Side-chain swaps in a minibinder against a bacterial aspartyl protease family protein

The target, an aspartyl protease family protein or possibly one domain of it: MSVTIEQNAGKALVAQGKAVPPPQVGFALIDTGASNSCIDEQAAQKLGLPVIDQGFMLSATHEKVACNIYPVLITTPIMNFNVPRAMGASLAAHGLVAIVGRDVLQRCNFFYNGLTGEFTLSV

The starting 87-residue minibinder: DITFDPDEPDIEVGMAIRGRREGGRLVITYYVDISDLSRSARRRVERRVRRSLRLYRRAGPVVSVTLVGNDQVLREYHPDDQAPLVQ

Co-folded model of the target and the binder:
């Protein structure tokens, strides 16, 4: 699905007289297999998102890989997902700006029809 | 938290995203239920939707927002629309 990621502290930056970096538009994967949502590391840097923690994610070889933790707003035309602890990952090579995991999906109804390829995400 | 507009948290609406494939293209329809909104809140929702859709004018999938009231389609917005078309 098409999403935008953006600075979640935009009002605070404006109040400090600081510029708000432009939103980063791209594709998100809805991934029920992901415990935590991820955002593209380069997009996080372009947004100037603060690194609030360090975490680990499991690589393709099942090794723990250190990653930055970012607070981010993942937006659509109508829904805005506040993700206070998104994991930074190299997603651009996969054509993605974000992965929406169960930290978000646990607040949604998610339906996927494998016969038609249709999905519905509702709140 | 999941919100319609983080800058206007008092606006609470039912929301859904439906994705489908049509002729090999991804079509994404966003639904907003405005049944319980005041006239002024409804206008604010419509302004937010039009503003947000401008970011998706060149998105790969076909994107639209449909406003629903009492289980009926009231309006449909597209990224290039200045005014809604109900068809």
């Amino acid at each position: 699905m098409s999403v935008t990621i953006e600075q979640n502290a935009g009002k605070a930056l404006v109040a400090q007289g600081k510029a708000v970096p432009p939103p980063q538009v791209g594709f998100a994967l809805i991934d029920t297999g992901a415990s935590n949502s991820c955002i593209d590391e380069q997009a996080a840097q372009k947004l100037g998102l603060p690194v609030i923690d360090q975490g680990f994610m499991l690589s393709a070889t099942h090794e723990k890989v250190a990653c930055n933790i970012y607070p981010v707003l993942i937006t659509t035309p109508i829904m805005n997902f506040n993700v206070p602890r998104a994991m930074g990952a190299s997603l651009a090579a996969h054509g993605l700006v974000a992965i929406v995991g169960r930290d978000v999906l646990q607040r949604c109804n998610f339906f996927y029809n494998g016969l038609t390829g249709e999905f519905t995400l509702s709140v | 938290d999941i919100t319609f507009d983080p800058d206007e948290p008092d606006i609470e609406v039912g929301m859904a995203i439906r994705g489908r494939r049509e002729g090999g293209r991804l079509v994404i329809t966003y639904y907003v239920d405005i049944s319980d909104l005041s006239r002024s809140a409804r206008r604010r929702v419509e302004r937010r939707v039009r503003r947000s859709l401008r970011l998706y004018r060149r998105a790969g999938p076909v994107v639209s927002v449909t406003l629903v009231g009492n289980d009926q389609v009231l309006r449909e917005y597209h990224p290039d629309d200045q005014a809604p078309l109900v068809q």

In the starting model, the binder's first strand paired with target Asn80 and Asn82, and its second with target Phe119, Leu121 and Val123. Its third strand and helix covered the target loop around Pro77 and Ile78, and a binder loop reached target Phe27. All structures and binding changes here were computed, not measured. Each trial made swaps in the incumbent, the best binder up to that point.

1. I28L/P61M changed Ile28, which lay against target Met1 and Phe119, and Pro61, which rested on target Phe27. The pair was predicted to weaken binding and was dropped. Leu28 touched target Met1, Ser2 and Phe27, and Met61 reached Ser2, Gly26 and Phe27. Contacts with target Phe119, Asn80 and Val123 were lost, perhaps outweighing those gains.

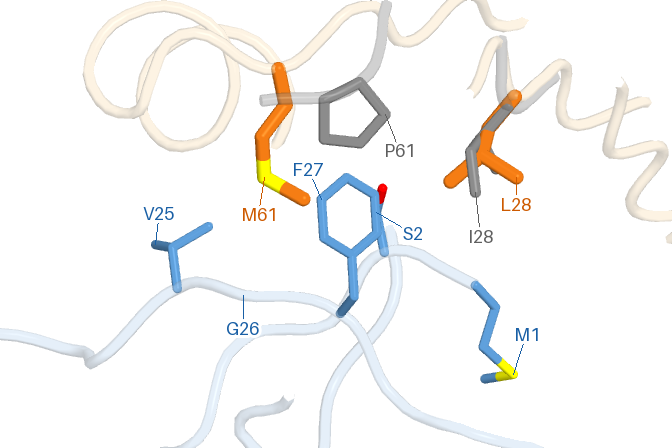
I28L/P61M near target Met1, Ser2 and Phe27, with the old binder overlaid on the new pose, old side chains gray, new ones orange and target residues blue. Dashes in these pictures mark polar contacts in a single prediction; the text follows the consensus of the predictions, so the two can differ.

2. G60S/P61R altered the loop beside target Phe27, which Gly60 grazed and Pro61 leaned on. The variant was modelled to associate about as readily as the incumbent, which stayed. Ser60 still only grazed the ring, and Arg61 packed against it without finding another partner.

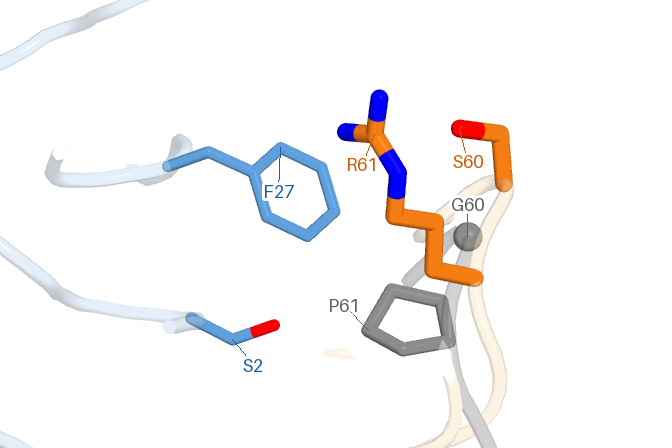
G60S/P61R with target Ser2 and Phe27.

3. I34V shortened a loop residue with no steady target contact. It tended to leave predicted binding alone and was not kept. Val34 also stayed clear of the target, and binder Val32 lost touch with target Ile78 at no evident cost.

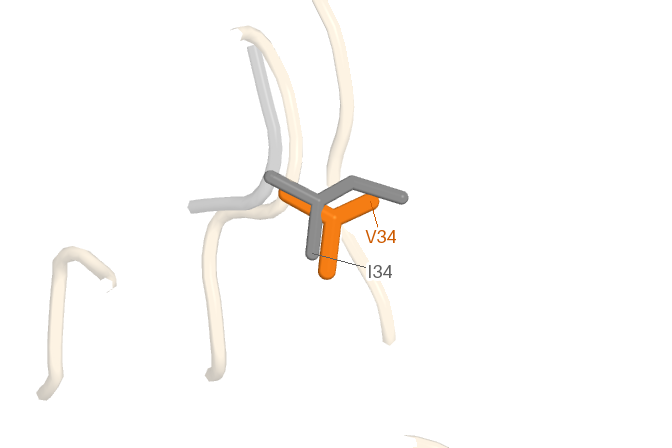
I34V, with no target residue near enough to draw.

4. D5N removed the charge from a loop residue that only brushed target Asn80. Predicted binding deteriorated, so Asp5 stayed. Asn5 brushed the same residue, and the contacts do not explain the loss.

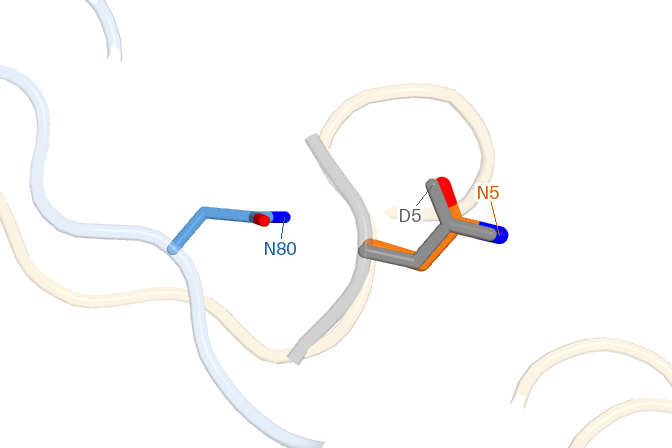
D5N beside target Asn80.

5. I2Y/Y31V changed Ile2, nestled among target Phe81, Arg107 and Val123, and Tyr31, which scarcely met target Ile78. The computed call was worse, and both were discarded. Each new side chain kept its partners, but binder Thr3 and Phe4 lost hydrogen bonds to target Asn80. A bulky ring at position 2 may have displaced the strand, although Y31V could also have contributed.

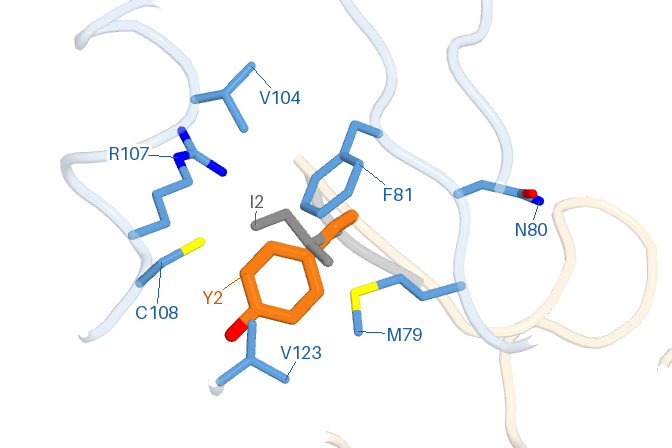
I2Y among target Phe81, Val104, Arg107 and Val123.

6. L55R replaced a helix residue that lightly touched target Thr4 and Val25. The modelled interaction was essentially undisturbed, and Leu55 was retained. Arg55 packed against target Thr4 and Pro23 and formed a salt bridge with Glu6. Such an ion pair may barely repay the cost of shedding water.

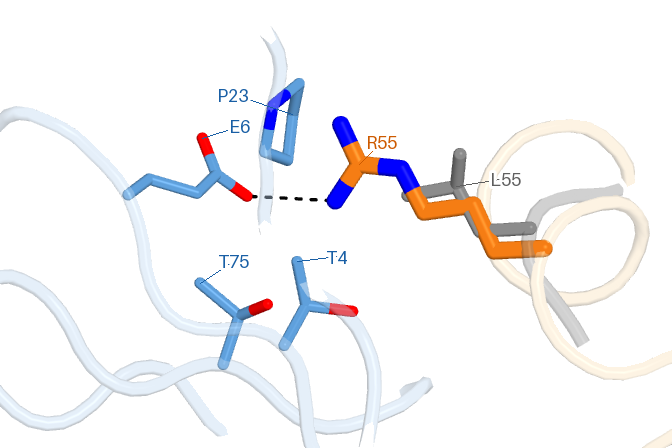
L55R with target Thr4, Glu6 and Pro23.

7. P61M/V62P changed Pro61, on target Phe27, and Val62, which had no steady partner. The pair was predicted to strengthen binding and became the incumbent. Met61 spread across target Ser2, Val25, Gly26 and Phe27, while Pro62 stayed off the target. The flexible methionine seemed to suit this patch, and proline may have steadied the loop. Since Met61 also appeared in the weaker trial 1, it cannot take the credit alone.

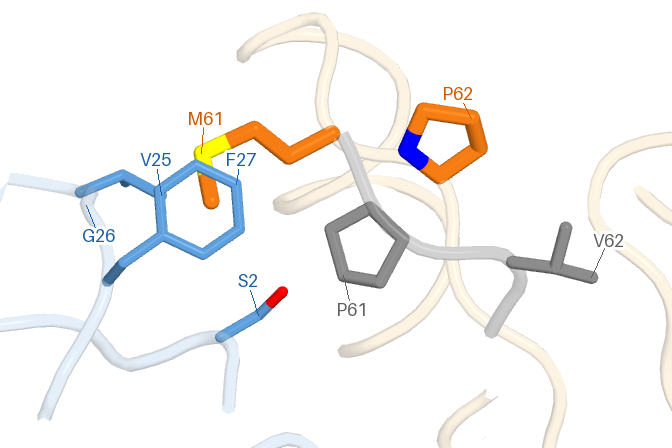
P61M/V62P with target Ser2, Val25, Gly26 and Phe27, the old binder overlaid on the new pose.

8. L53V shortened a helix residue that had lost its contact with target Pro77 in the previous trial. The variant was modelled to associate more readily than the incumbent and replaced it. Val53 made no steady contact either. Elsewhere, binder Ile17, Arg18 and Leu26 gained packing on target Phe119, Glu118 and Phe27, respectively, while other contacts lapsed. The benefit was probably indirect, through how the helix sat against the binder's sheet.

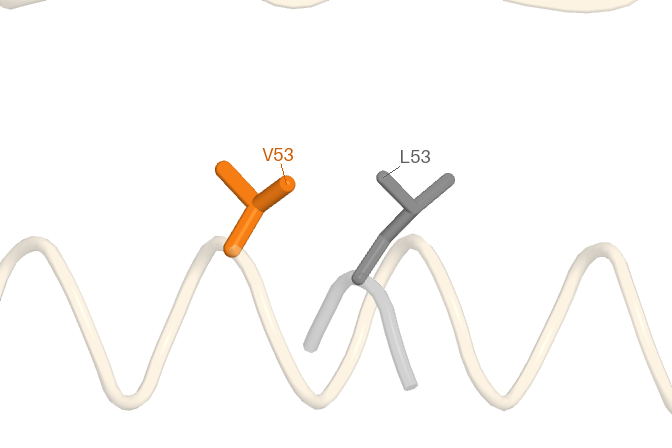
L53V, with no target residue close enough to show.

9. R48T/M61I changed Arg48, hydrogen-bonded to the backbone of target Pro77, and Met61, which spanned target Ser2, Val25, Gly26 and Phe27. Predicted binding worsened sharply, and the pair was rejected. Thr48 touched Pro77 without the hydrogen bond, and Ile61 kept only Phe27. Both shorter, branched side chains plausibly lacked reach, but their effects could not be separated.

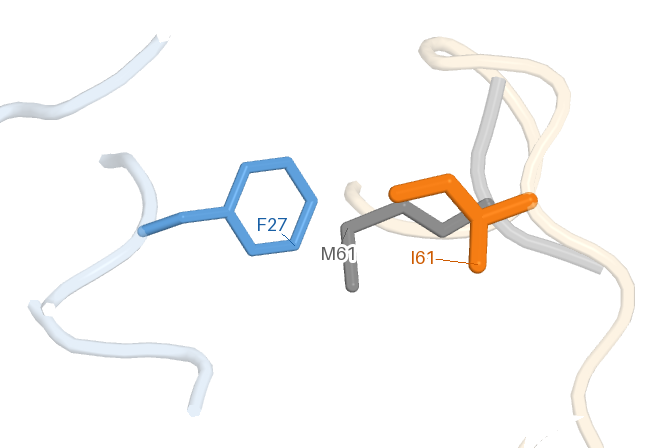
M61I beside target Phe27, the old binder overlaid on the new pose.

10. M15I changed a second-strand residue that packed against target Ile78, Met79 and Val123 and paired with the Val123 backbone. Computed binding deteriorated greatly, so Met15 stayed. Ile15 kept all those contacts, but binder Ala16, Ile17 and Arg18 lost packing on target Ser122, Phe119 and Glu118, respectively. Branching close to the backbone may have shifted the strand in a site better suited to a pliable chain.

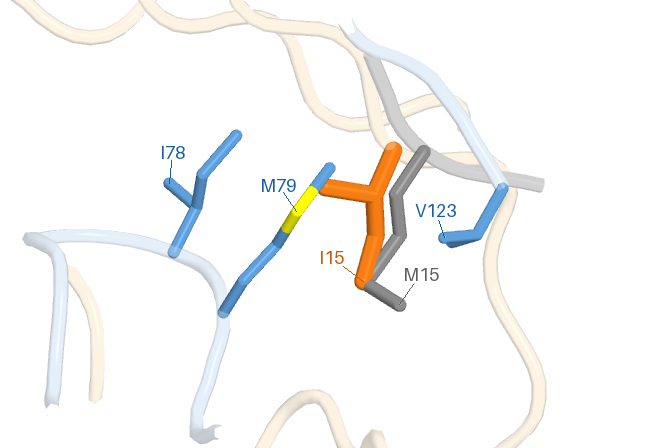
M15I with target Ile78, Met79 and Val123.

11. G19S/L55V changed Gly19, paired with the backbone of target Phe119, and Leu55, now resting on target Pro23. The prediction came out worse, and neither was kept. Ser19 preserved the pairing and packed against Phe119, while Val55 touched target Val25 instead. Binder Ile17 lost Phe119 and Arg18 lost its bond to target Thr120, so the added side chain may have crowded the strand, though L55V was not ruled out.

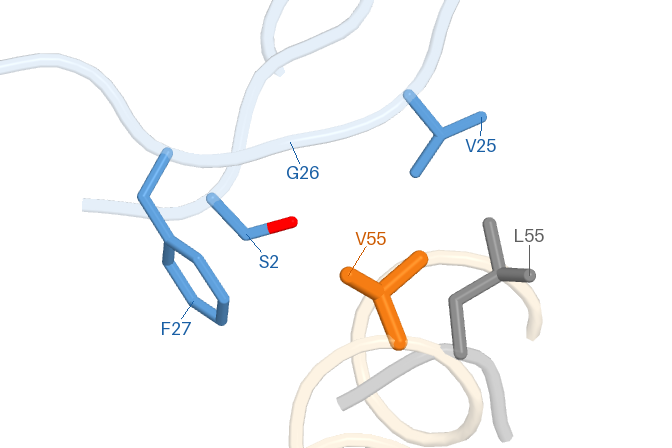
L55V near target Val25, Gly26 and Phe27, the old binder overlaid on the new pose.

12. L26N/M61W changed Leu26, against target Met1 and Phe27, and Met61, on the neighboring patch. The swaps undermined the modelled interaction and were dropped. Trp61 kept methionine's partners, whereas polar Asn26 held no steady contact. Lost hydrophobic cover was a likely cause, although tryptophan's bulk may also have mattered.

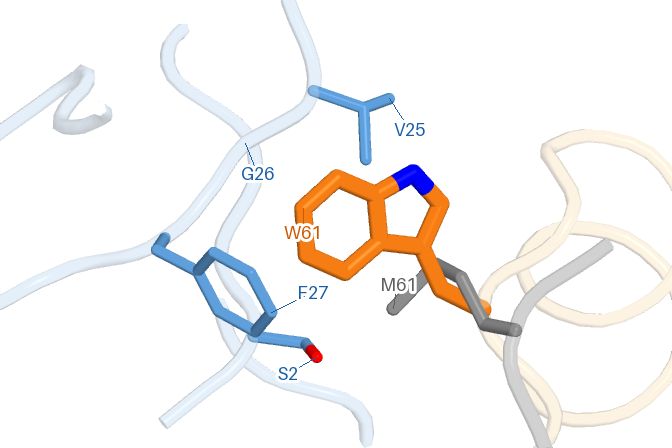
M61W with target Ser2, Val25, Gly26 and Phe27, the old binder overlaid on the new pose.

13. D1N/P6L changed Asp1, which paired with target Asn82 and formed a salt bridge with Arg107, and Pro6, which lay on target Asn80. The pair was predicted to weaken binding severely and was discarded. Asn1 and Leu6 merely skimmed Asn82 and Asn80, respectively. Losing the charge, the proline's rigidity, or both probably loosened this end of the binder.

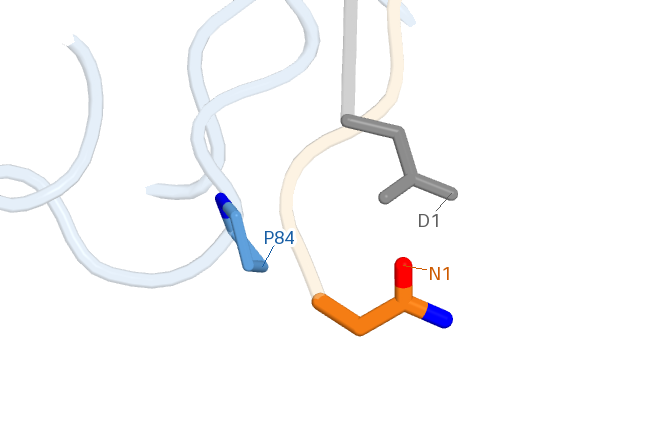
D1N near target Pro84, the old binder overlaid on the new pose.

14. R48H replaced the arginine that bonded to the backbone of target Pro77. The variant was modelled to associate far less readily than the incumbent, which stayed. It could not be placed reliably on the target, so its contacts remained uncertain. Histidine, like threonine in trial 9, may have been too short for that bond.

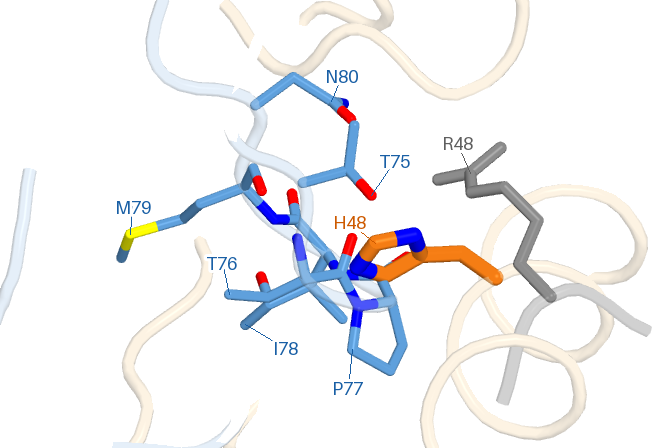
R48H near target Thr76, Pro77 and Ile78, the variant overlaid on the earlier design's pose.

15. Y30M/R51Y changed Tyr30, over target Pro77 and Ile78, and Arg51, in a salt bridge with target Glu6. Predicted binding fell steeply, and both were rejected. Met30 kept the same partners, while Tyr51 found no steady one. The missing ion pair may have contributed, as may the loss of a flat ring against proline.

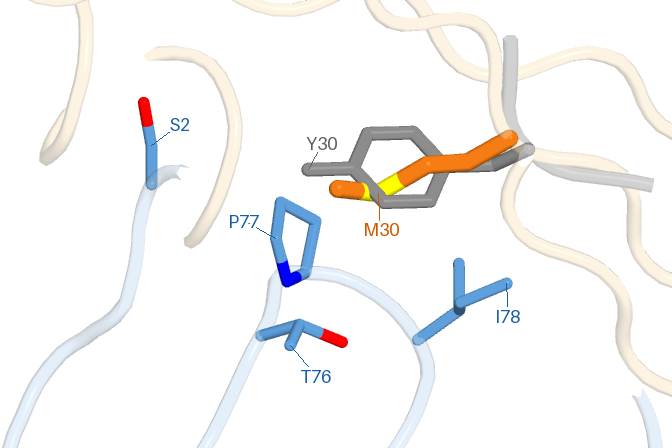
Y30M with target Ser2, Pro77 and Ile78.

16. I17F/R18I changed the middle of the second strand. Ile17 touched target Thr76, Ile78, Met79 and Phe119 and paired with Leu121, while Arg18 made a salt bridge to target Glu118 and a hydrogen bond to Thr120. Computed binding deteriorated drastically, and the incumbent stood. No trustworthy pose emerged. Phenylalanine might have overfilled the site, and isoleucine could not supply arginine's polar bonds, but neither was tested alone.

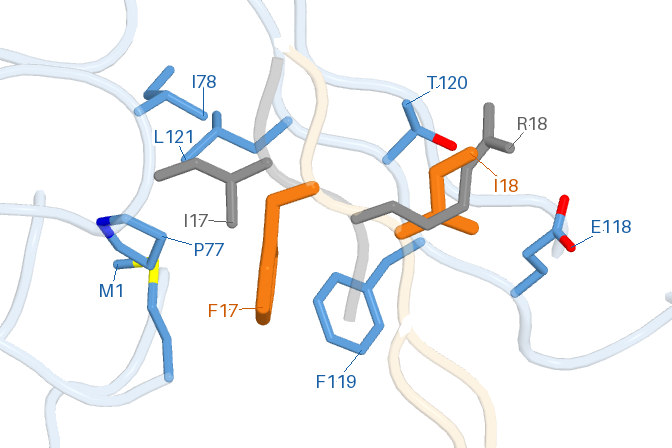
I17F/R18I near target Ile78, Glu118, Phe119 and Thr120.

17. R18H/M61L changed Arg18, engaged with target Glu118 and Thr120, and Met61, on the target patch around Phe27. The computed call was no real difference, so the incumbent stayed. His18 packed against Glu118 and hydrogen-bonded to it, while Leu61 kept Gly26 and Phe27. Apparently a polar bond and a smaller hydrophobic footprint sufficed in this combination.

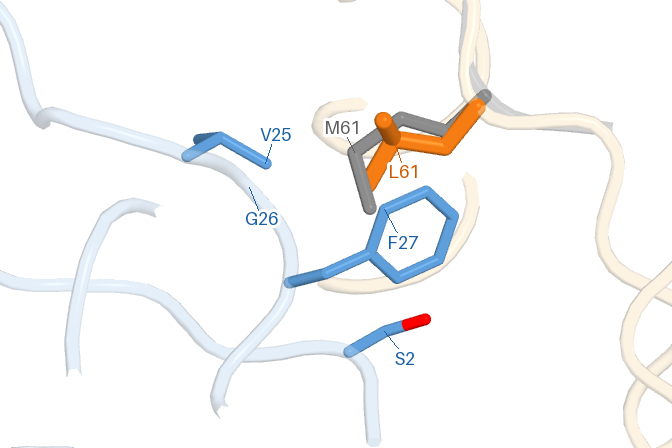
M61L with target Ser2, Val25, Gly26 and Phe27.

The best design carried L53V/P61M/V62P. Its modelled interface was confident, and it was predicted to bind far better than the start.

Its sequence: DITFDPDEPDIEVGMAIRGRREGGRLVITYYVDISDLSRSARRRVERRVRRSVRLYRRAGMPVSVTLVGNDQVLREYHPDDQAPLVQ

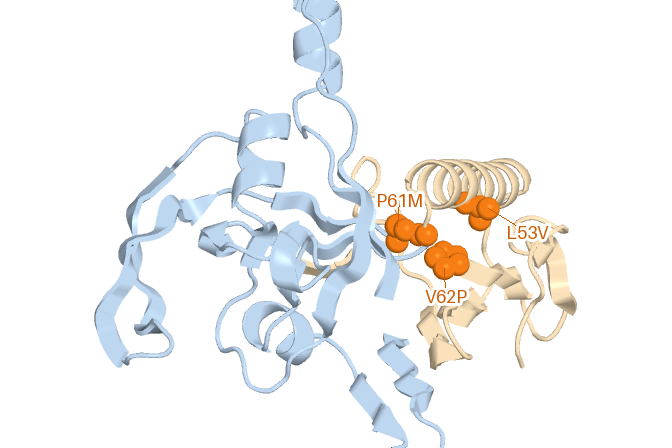
The final complex, target pale blue and binder pale orange, with side chains changed from the start as orange spheres.

The predictions favored a binder that paired strands along both target Asn80–Asn82 and Phe119–Val123, with hydrophobic side chains between them. On the binder, that meant Ile2, unbranched Met15 and Ile17, with Gly19 continuing the pairing and Tyr30 covering target Pro77 and Ile78. Around target Phe27 they favored Leu26 and a flexible hydrophobic residue at 61, best seen as methionine followed by Pro62. Valine was preferred at 53, despite having no steady target contact.

The favored polar arrangement placed binder Asp1 opposite target Arg107, a hydrogen-bond donor at 18 opposite Glu118, Arg51 opposite Glu6, and the long Arg48 against the Pro77 backbone. The clearest swaps to avoid were M15I, R48H and D5N, each predicted to hurt on its own. Larger rings at 2 or 17, a polar residue at 26 and loss of charge at 1 or 51 were suspect only from paired swaps. Extra contacts alone, even a new salt bridge, did not assure better predicted binding.